The starting design was an antibody Fv that sat mainly on the loops of its target, a KOW domain-containing protein from oysters (Ostreidae). All structures and binding outcomes here were computed, not measured at the bench.

Target sequence: RKMMSSPLSKELRQKYNVRSMPIRKDDEVQVVRGHYKGQQVGKIVQVYRKKFVVYIERIQREKANGASVHVGIHPSKVVIVKLKIDKDRKRILDRKARSRQITDKGKHTEESVAMES

Starting design: VH: QVQLVQSGAEVKKPGASVKVSCKASGYTFTKFAINWMRQAPGQGLEWMGWILPGIGETKYADKFQGRVTFTLDTSISTAYMELSRLRSDDTAVYYCARMSREQLGALAYWGQGTLVTVSS VL: DVVMTQSPLSLPVTLGQPASISCRSSQSLLASDGNNFLHWYLQKPGQSPQLLIYKASKRFSGVPDRFSGSGSGTDFTLKISRVEAEDVGVYYCMQSLGGTRTFGQGTKLEIK

Structure prediction before any mutation:
Amino acid sequence: RKMMSSPLSKELRQKYNVRSMPIRKDDEVQVVRGHYKGQQVGKIVQVYRKKFVVYIERIQREKANGASVHVGIHPSKVVIVKLKIDKDRKRILDRKARSRQITDKGKHTEESVAMES
Amino acid sequence: QVQLVQSGAEVKKPGASVKVSCKASGYTFTKFAINWMRQAPGQGLEWMGWILPGIGETKYADKFQGRVTFTLDTSISTAYMELSRLRSDDTAVYYCARMSREQLGALAYWGQGTLVTVSS
Amino acid sequence: DVVMTQSPLSLPVTLGQPASISCRSSQSLLASDGNNFLHWYLQKPGQSPQLLIYKASKRFSGVPDRFSGSGSGTDFTLKISRVEAEDVGVYYCMQSLGGTRTFGQGTKLEIK
């Protein structure tokens, strides 16, 4: 099963030492590819896993009957600029940051001891 | 109230650079792209490019690539456009504009314009 | 690049009469999702441009209902049902599909 992940902004990568995150409702994103490139930051209102798209607030089209529906955007076309933070999200961020730190440094012994602090 | 206030008119010599500021208020500055346009005397509007404040990505119109730089100072909600190696045909009114939330890149809010005159 | 072509470039109109301005793009501005990335602006004498119509046919807040937009794909029209003195200025169409923006040449509307 493929995770629907999007890259983080430069600021978020530096803040959390994480390159990408599974995208979730209430994350704020910027569209960086496709027809909607250069538009405003928008909040994710739904992650539609079956179609592998996200719905972003106010990115909509009108149906023939005049009703508005969201336009689906592939996660690869967006960058997360603000994460919705909760306890579960913090655990994921901490885990990914720890895993990346271990890989990047290449030394195990000192890092194992430091994790207990 | 969304408002964009630009810096004052400038007179420059050929070969110099100019930096125009655009101070935004009435909204969350980092959520909306800033577009830059210019208009030479008696001429139509010309798009110069945009900057996406959330990630700092820029797009420059091909005509200006290599001469124009867009920057931001988010601490004071201000965007900047710098144009280098000025020529007399760069004399124009320069505008910043922000899109409205739902309008697909439509430019709903414009600054008042900054006249840049390039003369010997 | 997308080329935007307006016609006419000069439009003298009798006060109270209708006016129509055409805008054609070199590429379709209709996305597969059904949105048209085409917008209309008015620049009154001595002023900054102001948005009139977005998404080809939607009036921006505060724009009188005598202004209407129509068209899809490559051909778009701005209509003014009854021209008033305050409508004098230069009208521009603009495309916003993808990463670039392109204005038409402008149409100068004058009262004759």

Binder residues carry H: for the heavy chain or L: for the light, target residues have no prefix, and numbering is sequential along each chain.

The Fv was centered on the target loop from His35 to Val41. Its light chain gathered around His35 and Tyr36 and reached across to Gln60, Arg61 and Glu62. CDR-H3 lay against Tyr36, Gly38, Gln39, Gln40 and Arg58, while CDR-H2 covered Lys37, Gly38 and the strand residues Gln30 and Val79. In CDR-H1, H:Lys31 paired its charge with Glu28 and its backbone with Val41. Each round modified the best design so far, called the template.

Round 1 tried L:S32T/L:S96A, which ranked level with the start. L:Ser32 had only grazed His35, and threonine found no lasting contact. L:Ser96 had brushed His35 and Gln39, and alanine kept just the touch on His35. Neither serine seemed to contribute much, and the template stayed unchanged.

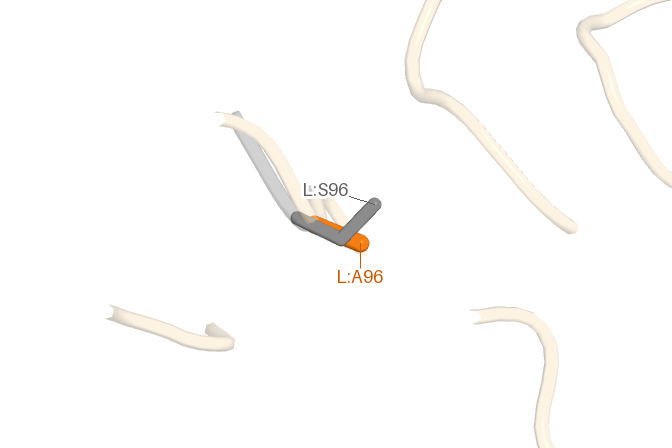
L:S96A is shown with no target residue near enough to draw; close-ups color the old side chain gray, the new one orange and target residues blue. In every panel, a dashed line is a polar contact in that particular model; the text follows the consensus of the predictions, so the two can differ.

In round 2, L:F37Y/L:K55S ranked far worse. L:Phe37 had rested against His35 and Tyr36, while L:Lys55 had lightly touched Gln60. The variant could not be placed reliably on the target, so its contacts were unknown. An added hydroxyl may have crowded the aromatic cluster, but the swaps were not tested separately.

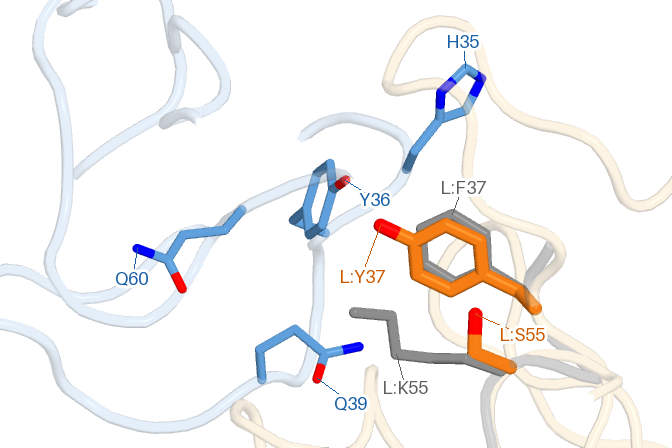
L:F37Y/L:K55S is overlaid on the template's pose, with His35, Tyr36, Gln39 and Gln60.

H:G54V, in round 3, was predicted to bind far more tightly. The CDR-H2 glycine had only skimmed Ser9, Gln30 and Val81, whereas valine settled against Val41 and Val81. Giving these nonpolar residues a side chain to meet probably outweighed the contact that H:Trp50 lost with Gly38. This variant became the template.

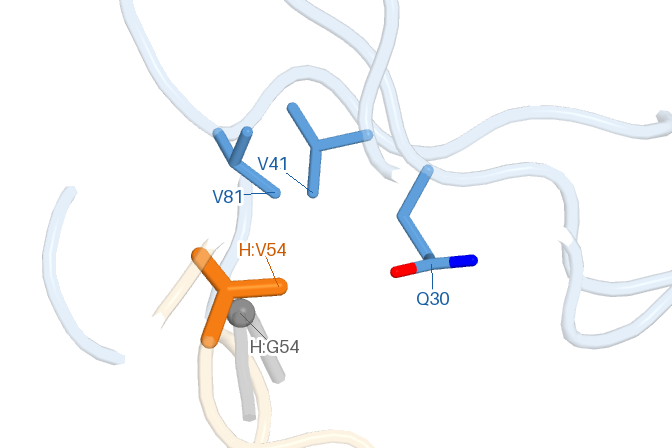
H:G54V is shown beside Gln30, Val41 and Val81.

Round 4 introduced L:D33Y, and the design ranked much lower. The CDR-L1 aspartate had hydrogen-bonded to Tyr36 and lain against both Tyr36 and Val71. Tyrosine kept Val71 and made hydrogen bonds through its backbone to Arg61 and to the backbone of Gly72, but it left Tyr36. The bulky, rigid ring may have fitted poorly here despite its new bonds.

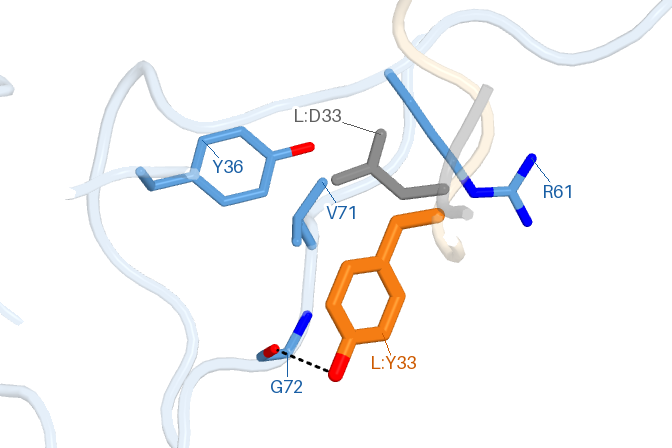
L:D33Y appears with Tyr36, Arg61, Val71 and Gly72.

The round 5 variant, L:G98R/L:G99N, was expected to be a much weaker binder. In CDR-L3, L:Gly98 had shared a backbone-to-backbone hydrogen bond with His35, and L:Gly99 had just reached Lys37. No dependable binding mode emerged for the variant. Replacing both flexible glycines could have strained the loop, or arginine could have been repelled by Lys37.

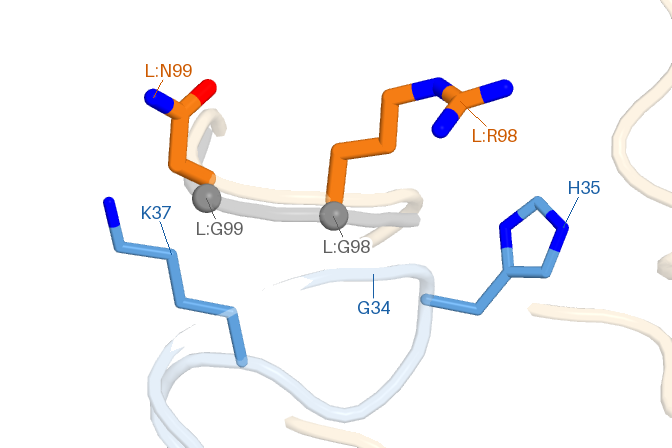
L:G98R/L:G99N is drawn with Gly34, His35 and Lys37.

Round 6 combined H:S100D/H:R101W in CDR-H3 and was computed to be unfavorable. H:Arg101 had bonded to Gln40 through its backbone and leaned on Arg58 despite their like charges. Tryptophan spread over Gln39, Gln40, Glu57, Arg58 and Ile59 and hydrogen-bonded to Gln40, while aspartate, like the serine before it, made only glancing contact. However, H:Met99 came away from Gln39 and Gln40, and H:Gly105 lost its backbone bond to Gln39. The wider footprint may have come at the expense of the loop's overall seating.

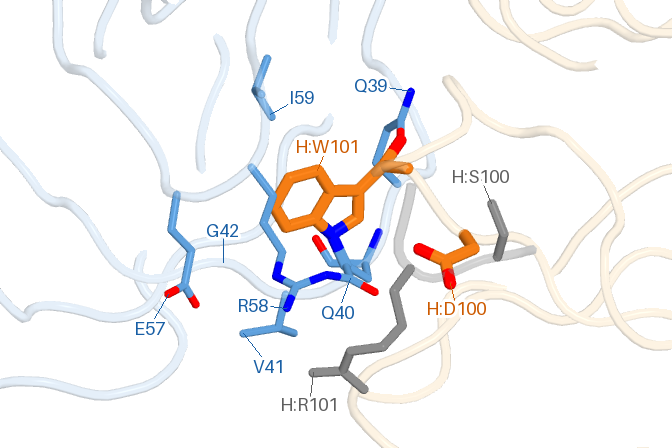
H:S100D/H:R101W is shown with the old binder overlaid on the new pose, near Gln39, Gln40, Glu57, Arg58 and Ile59.

With H:V54A/H:S100G, round 7 ranked higher. Alanine only brushed Gln30, Val41 and Val81, where valine had pressed against the latter pair. Glycine kept the serine's faint contact with Gln40, and H:Met99 drew back from Gln39 and Gln40. These contacts did not explain the gain. Glycine may have let CDR-H3 relax, but neither swap could be credited alone, and both entered the template.

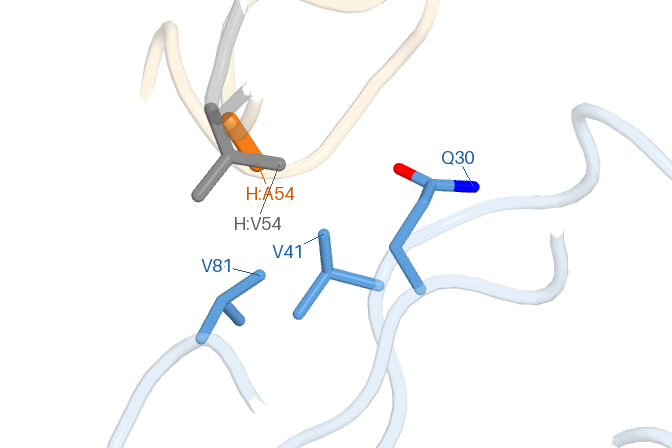
H:V54A is shown facing Gln30, Val41 and Val81.

Round 8 tested H:A108V/L:N36Q, which was predicted to bind more tightly. Neither position had a persistent target contact before or after, and L:Lys58 lost its close packing against Glu62 while keeping the salt bridge. Any benefit was presumably indirect, perhaps through the shape of CDR-H3 or CDR-L1. Both swaps were carried forward.

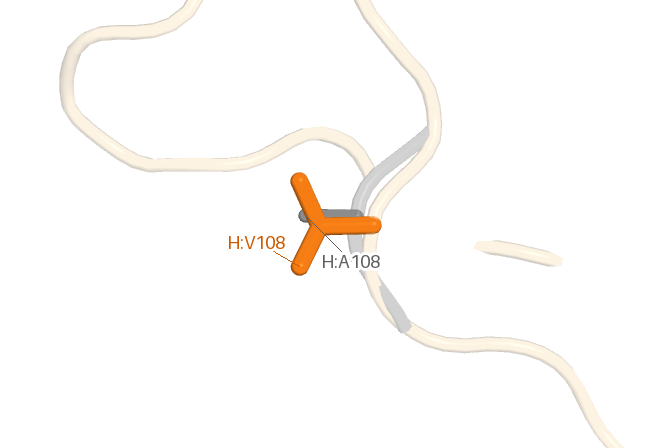
H:A108V is shown with no target residue close enough to draw.

In round 9, H:K31A/H:F32Q left the ranking essentially unchanged. Alanine gave up the lysine's salt bridge to Glu28 and its packing against Val41, but retained the backbone bond to Val41. Glutamine stayed against Gln40, as phenylalanine had, and added a hydrogen bond to it. Either the salt bridge mattered little or the new bond offset its loss. The template was kept.

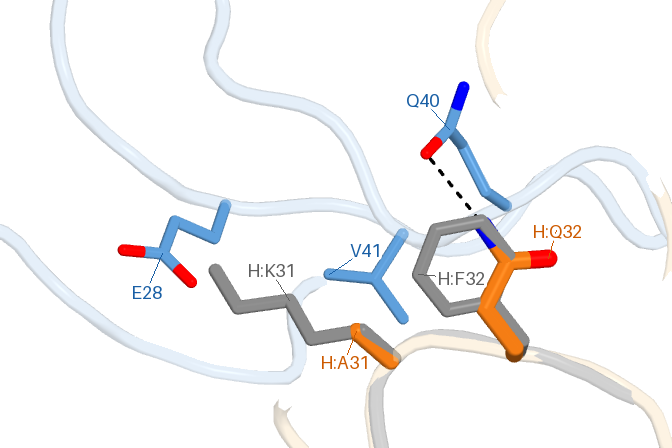
H:K31A/H:F32Q appears alongside Glu28, Gln40 and Val41.

H:I55W/H:M99D ranked far lower in round 10. H:Ile55 had been loosely touching Ser9, Gln30, Val32, Val79 and Val81, and tryptophan lay firmly on Ser9, Gln30 and Val79. Aspartate hardly reached Gln39, which methionine had rested against, and H:Leu104 shifted from Tyr36 to Ile59. A partly buried charge or a ring large enough to displace the heavy chain could each have been responsible.

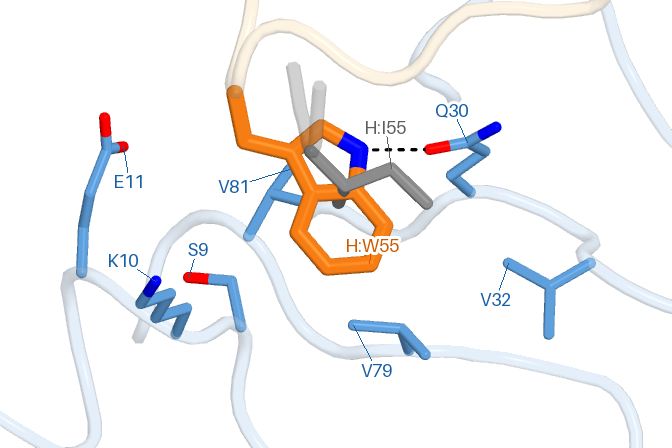
H:I55W is drawn among target residues including Ser9, Gln30, Val32, Val79 and Val81.

Round 11 made the single swap H:L52T, computed to be neutral. Leucine had spanned Gln30 and Gly38, while the shorter threonine reached only Gln30. Elsewhere H:Trp50 took up Gly38, H:Ile55 closed on Gln30 and H:Met99 on Gln40, and L:Gly98 lost its bond to His35. Neighbors seemed to compensate for the smaller residue, and the swap was not retained.

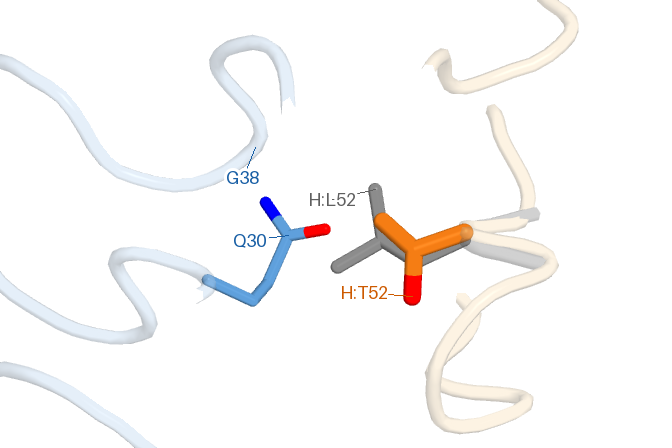
H:L52T is shown next to Gln30 and Gly38.

For L:K58N in round 12, predicted binding stayed about the same. The CDR-L2 lysine had formed a salt bridge with Glu62, and asparagine had no stable partner. H:Leu104 moved from Tyr36 to Ile59, H:Gly105 regained its backbone bond to Gln39, and L:Gly98 lost its own to His35. The salt bridge appeared dispensable, though the template kept its lysine.

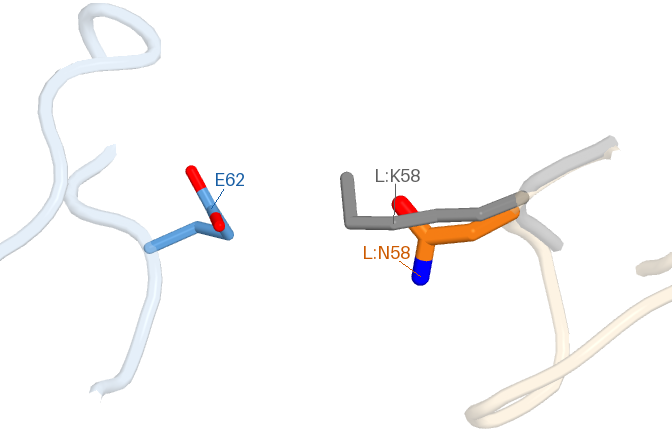
L:K58N is drawn with Glu62.

Round 13 paired H:I55V/H:M99N and ranked on a par with the template. Valine sat more snugly on Gln30 and Val79 than isoleucine had, while asparagine gave up the methionine's contact with Gln39 and merely grazed Gly38. H:Gly105 bonded to Gln39, and L:Phe37 slipped off His35. Neither swap was kept, but the result suggested that losing methionine was not enough to explain round 10.

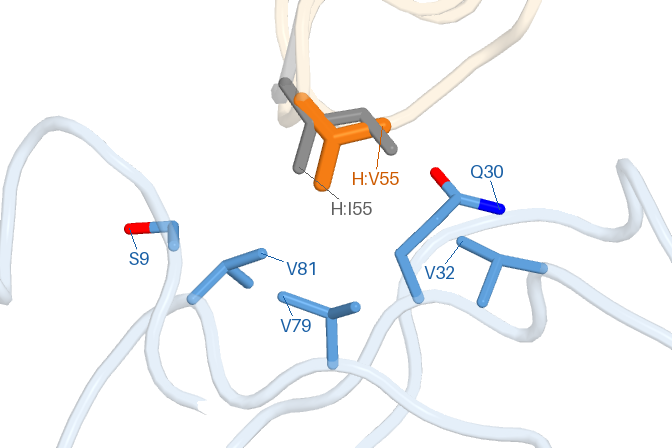
H:I55V appears with Ser9, Gln30, Val32, Val79 and Val81.

L:G98Q, tried in round 14, was expected to bind about as well as the template. Glutamine traded the glycine's backbone bond to His35 for packing against that residue, and H:Leu104 gained contact with Ile59. The position could evidently hold a side chain, so round 5 more likely reflected arginine itself, the neighboring asparagine or their combination. The template was unchanged.

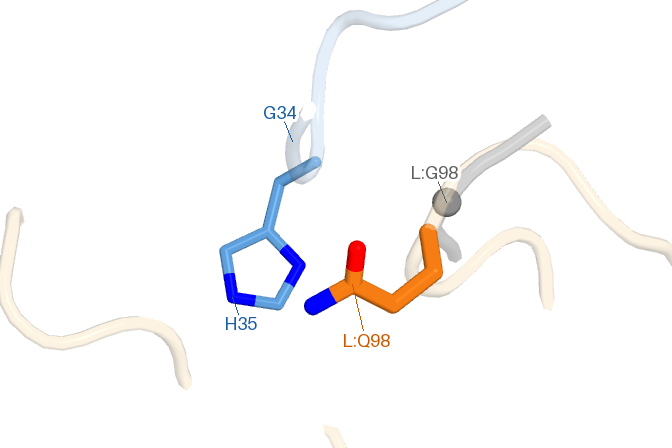
L:G98Q is shown beside Gly34 and His35.

Round 15 brought L:G99D, with no appreciable change in rank. Where glycine had scarcely met Lys37, aspartate lay against it and formed a salt bridge. Lys37 already had a partner in H:Glu57, so another acid may have added too little to repay the cost of shedding water. The swap was not carried forward.

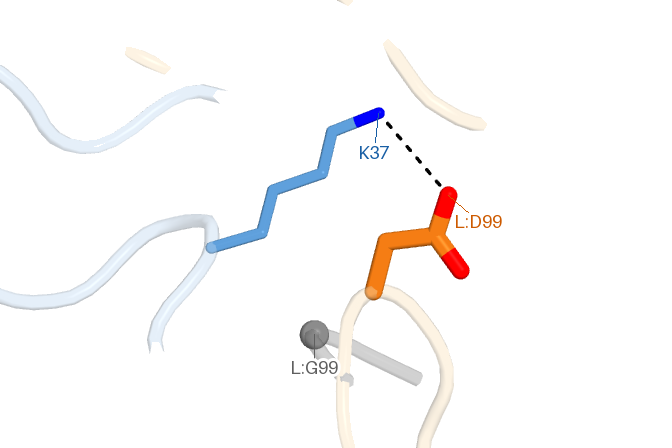
L:G99D is shown with Lys37.

In round 16, H:G105T/L:D33M was computed to be neutral and was not adopted. Threonine, like glycine, touched Gln39 only faintly. Methionine lost the aspartate's hydrogen bond and packing with Tyr36, but kept Val71, lay along Arg61 and bonded to it through the backbone. Unless threonine compensated, the bond to Tyr36 was expendable, which pointed to tyrosine's bulk or rigidity as the trouble in round 4.

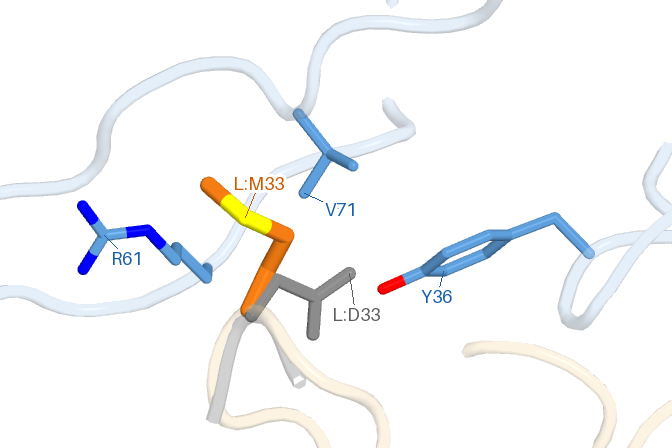
L:D33M is drawn with Tyr36, Arg61 and Val71.

Round 17 tested L:N35E, which was predicted to bind more weakly. Asparagine had hydrogen-bonded to Tyr36 and the backbone of Gln60. Glutamate stayed against Arg61 but bonded to the backbone of Glu62 instead. L:Asp33 shifted from Val71 to Arg61, L:Phe37 and L:Gly98 lost their holds on His35, and H:Leu104 gained Gln39. A longer, charged side chain without a hydrogen-bond donor probably could not reproduce the amide's bridging role.

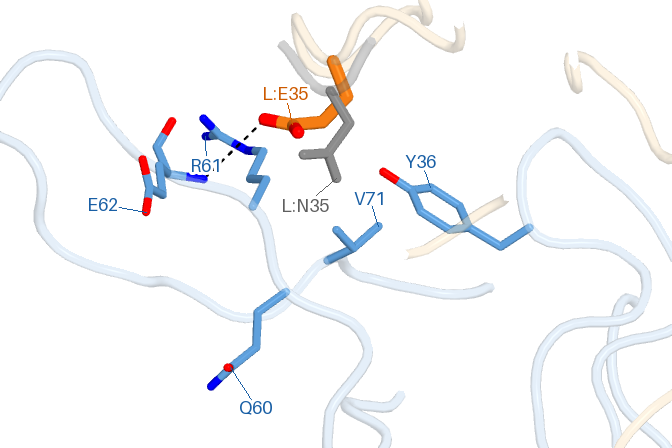
L:N35E appears with Tyr36, Gln60, Arg61, Glu62 and Val71.

The best design overall was the template from round 8, which differed from the start by H:G54A/H:S100G/H:A108V/L:N36Q. It ranked far higher than the start, and its interface was modelled with confidence.

Final design: VH: QVQLVQSGAEVKKPGASVKVSCKASGYTFTKFAINWMRQAPGQGLEWMGWILPAIGETKYADKFQGRVTFTLDTSISTAYMELSRLRSDDTAVYYCARMGREQLGALVYWGQGTLVTVSS VL: DVVMTQSPLSLPVTLGQPASISCRSSQSLLASDGNQFLHWYLQKPGQSPQLLIYKASKRFSGVPDRFSGSGSGTDFTLKISRVEAEDVGVYYCMQSLGGTRTFGQGTKLEIK

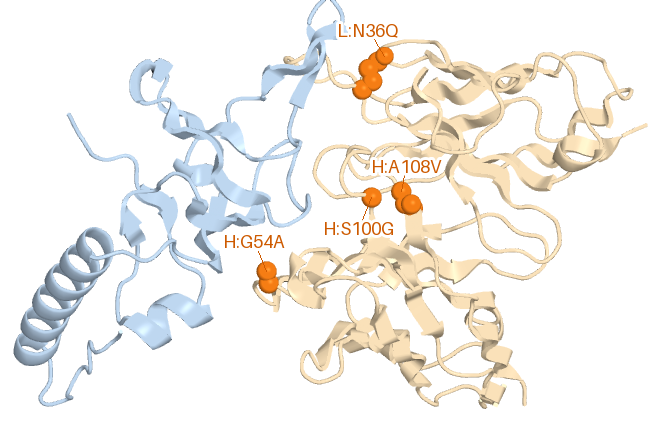
The whole final complex is shown with the target in pale blue, the binder in pale orange and the side chains that differ from the start as orange spheres.

The predictions favored a binder that held the His35 to Val41 loop with both chains. On the light chain, that meant an aromatic ring against His35 and Tyr36, supplied by L:Phe37, and a short neutral amide, L:Asn35, linking Tyr36 to the Gln60 backbone. On the heavy chain, H:Trp50 and H:Glu57 met Lys37, H:Met99 and H:Leu104 offered nonpolar surface to Gln39 and Tyr36, and the backbones of H:Lys31 and H:Arg101 bonded to Val41 and Gln40. The clearest isolated preference was for a small nonpolar side chain over glycine at H:54, facing Val41 and Val81. H:Ala54 with H:Gly100, and H:Val108 with L:Gln36, were favored as pairs.

Adding a salt bridge to Lys37 or removing those to Glu28 and Glu62 left predicted binding about level. The predictions argued against tyrosine at L:33 and glutamate at L:35. They also disfavored L:F37Y/L:K55S, L:G98R/L:G99N and both heavy-chain pairings of a tryptophan with a CDR-H3 aspartate, without isolating a cause. Overall they favored modest side chains that preserved the fit around the central loop over large ones that added contacts.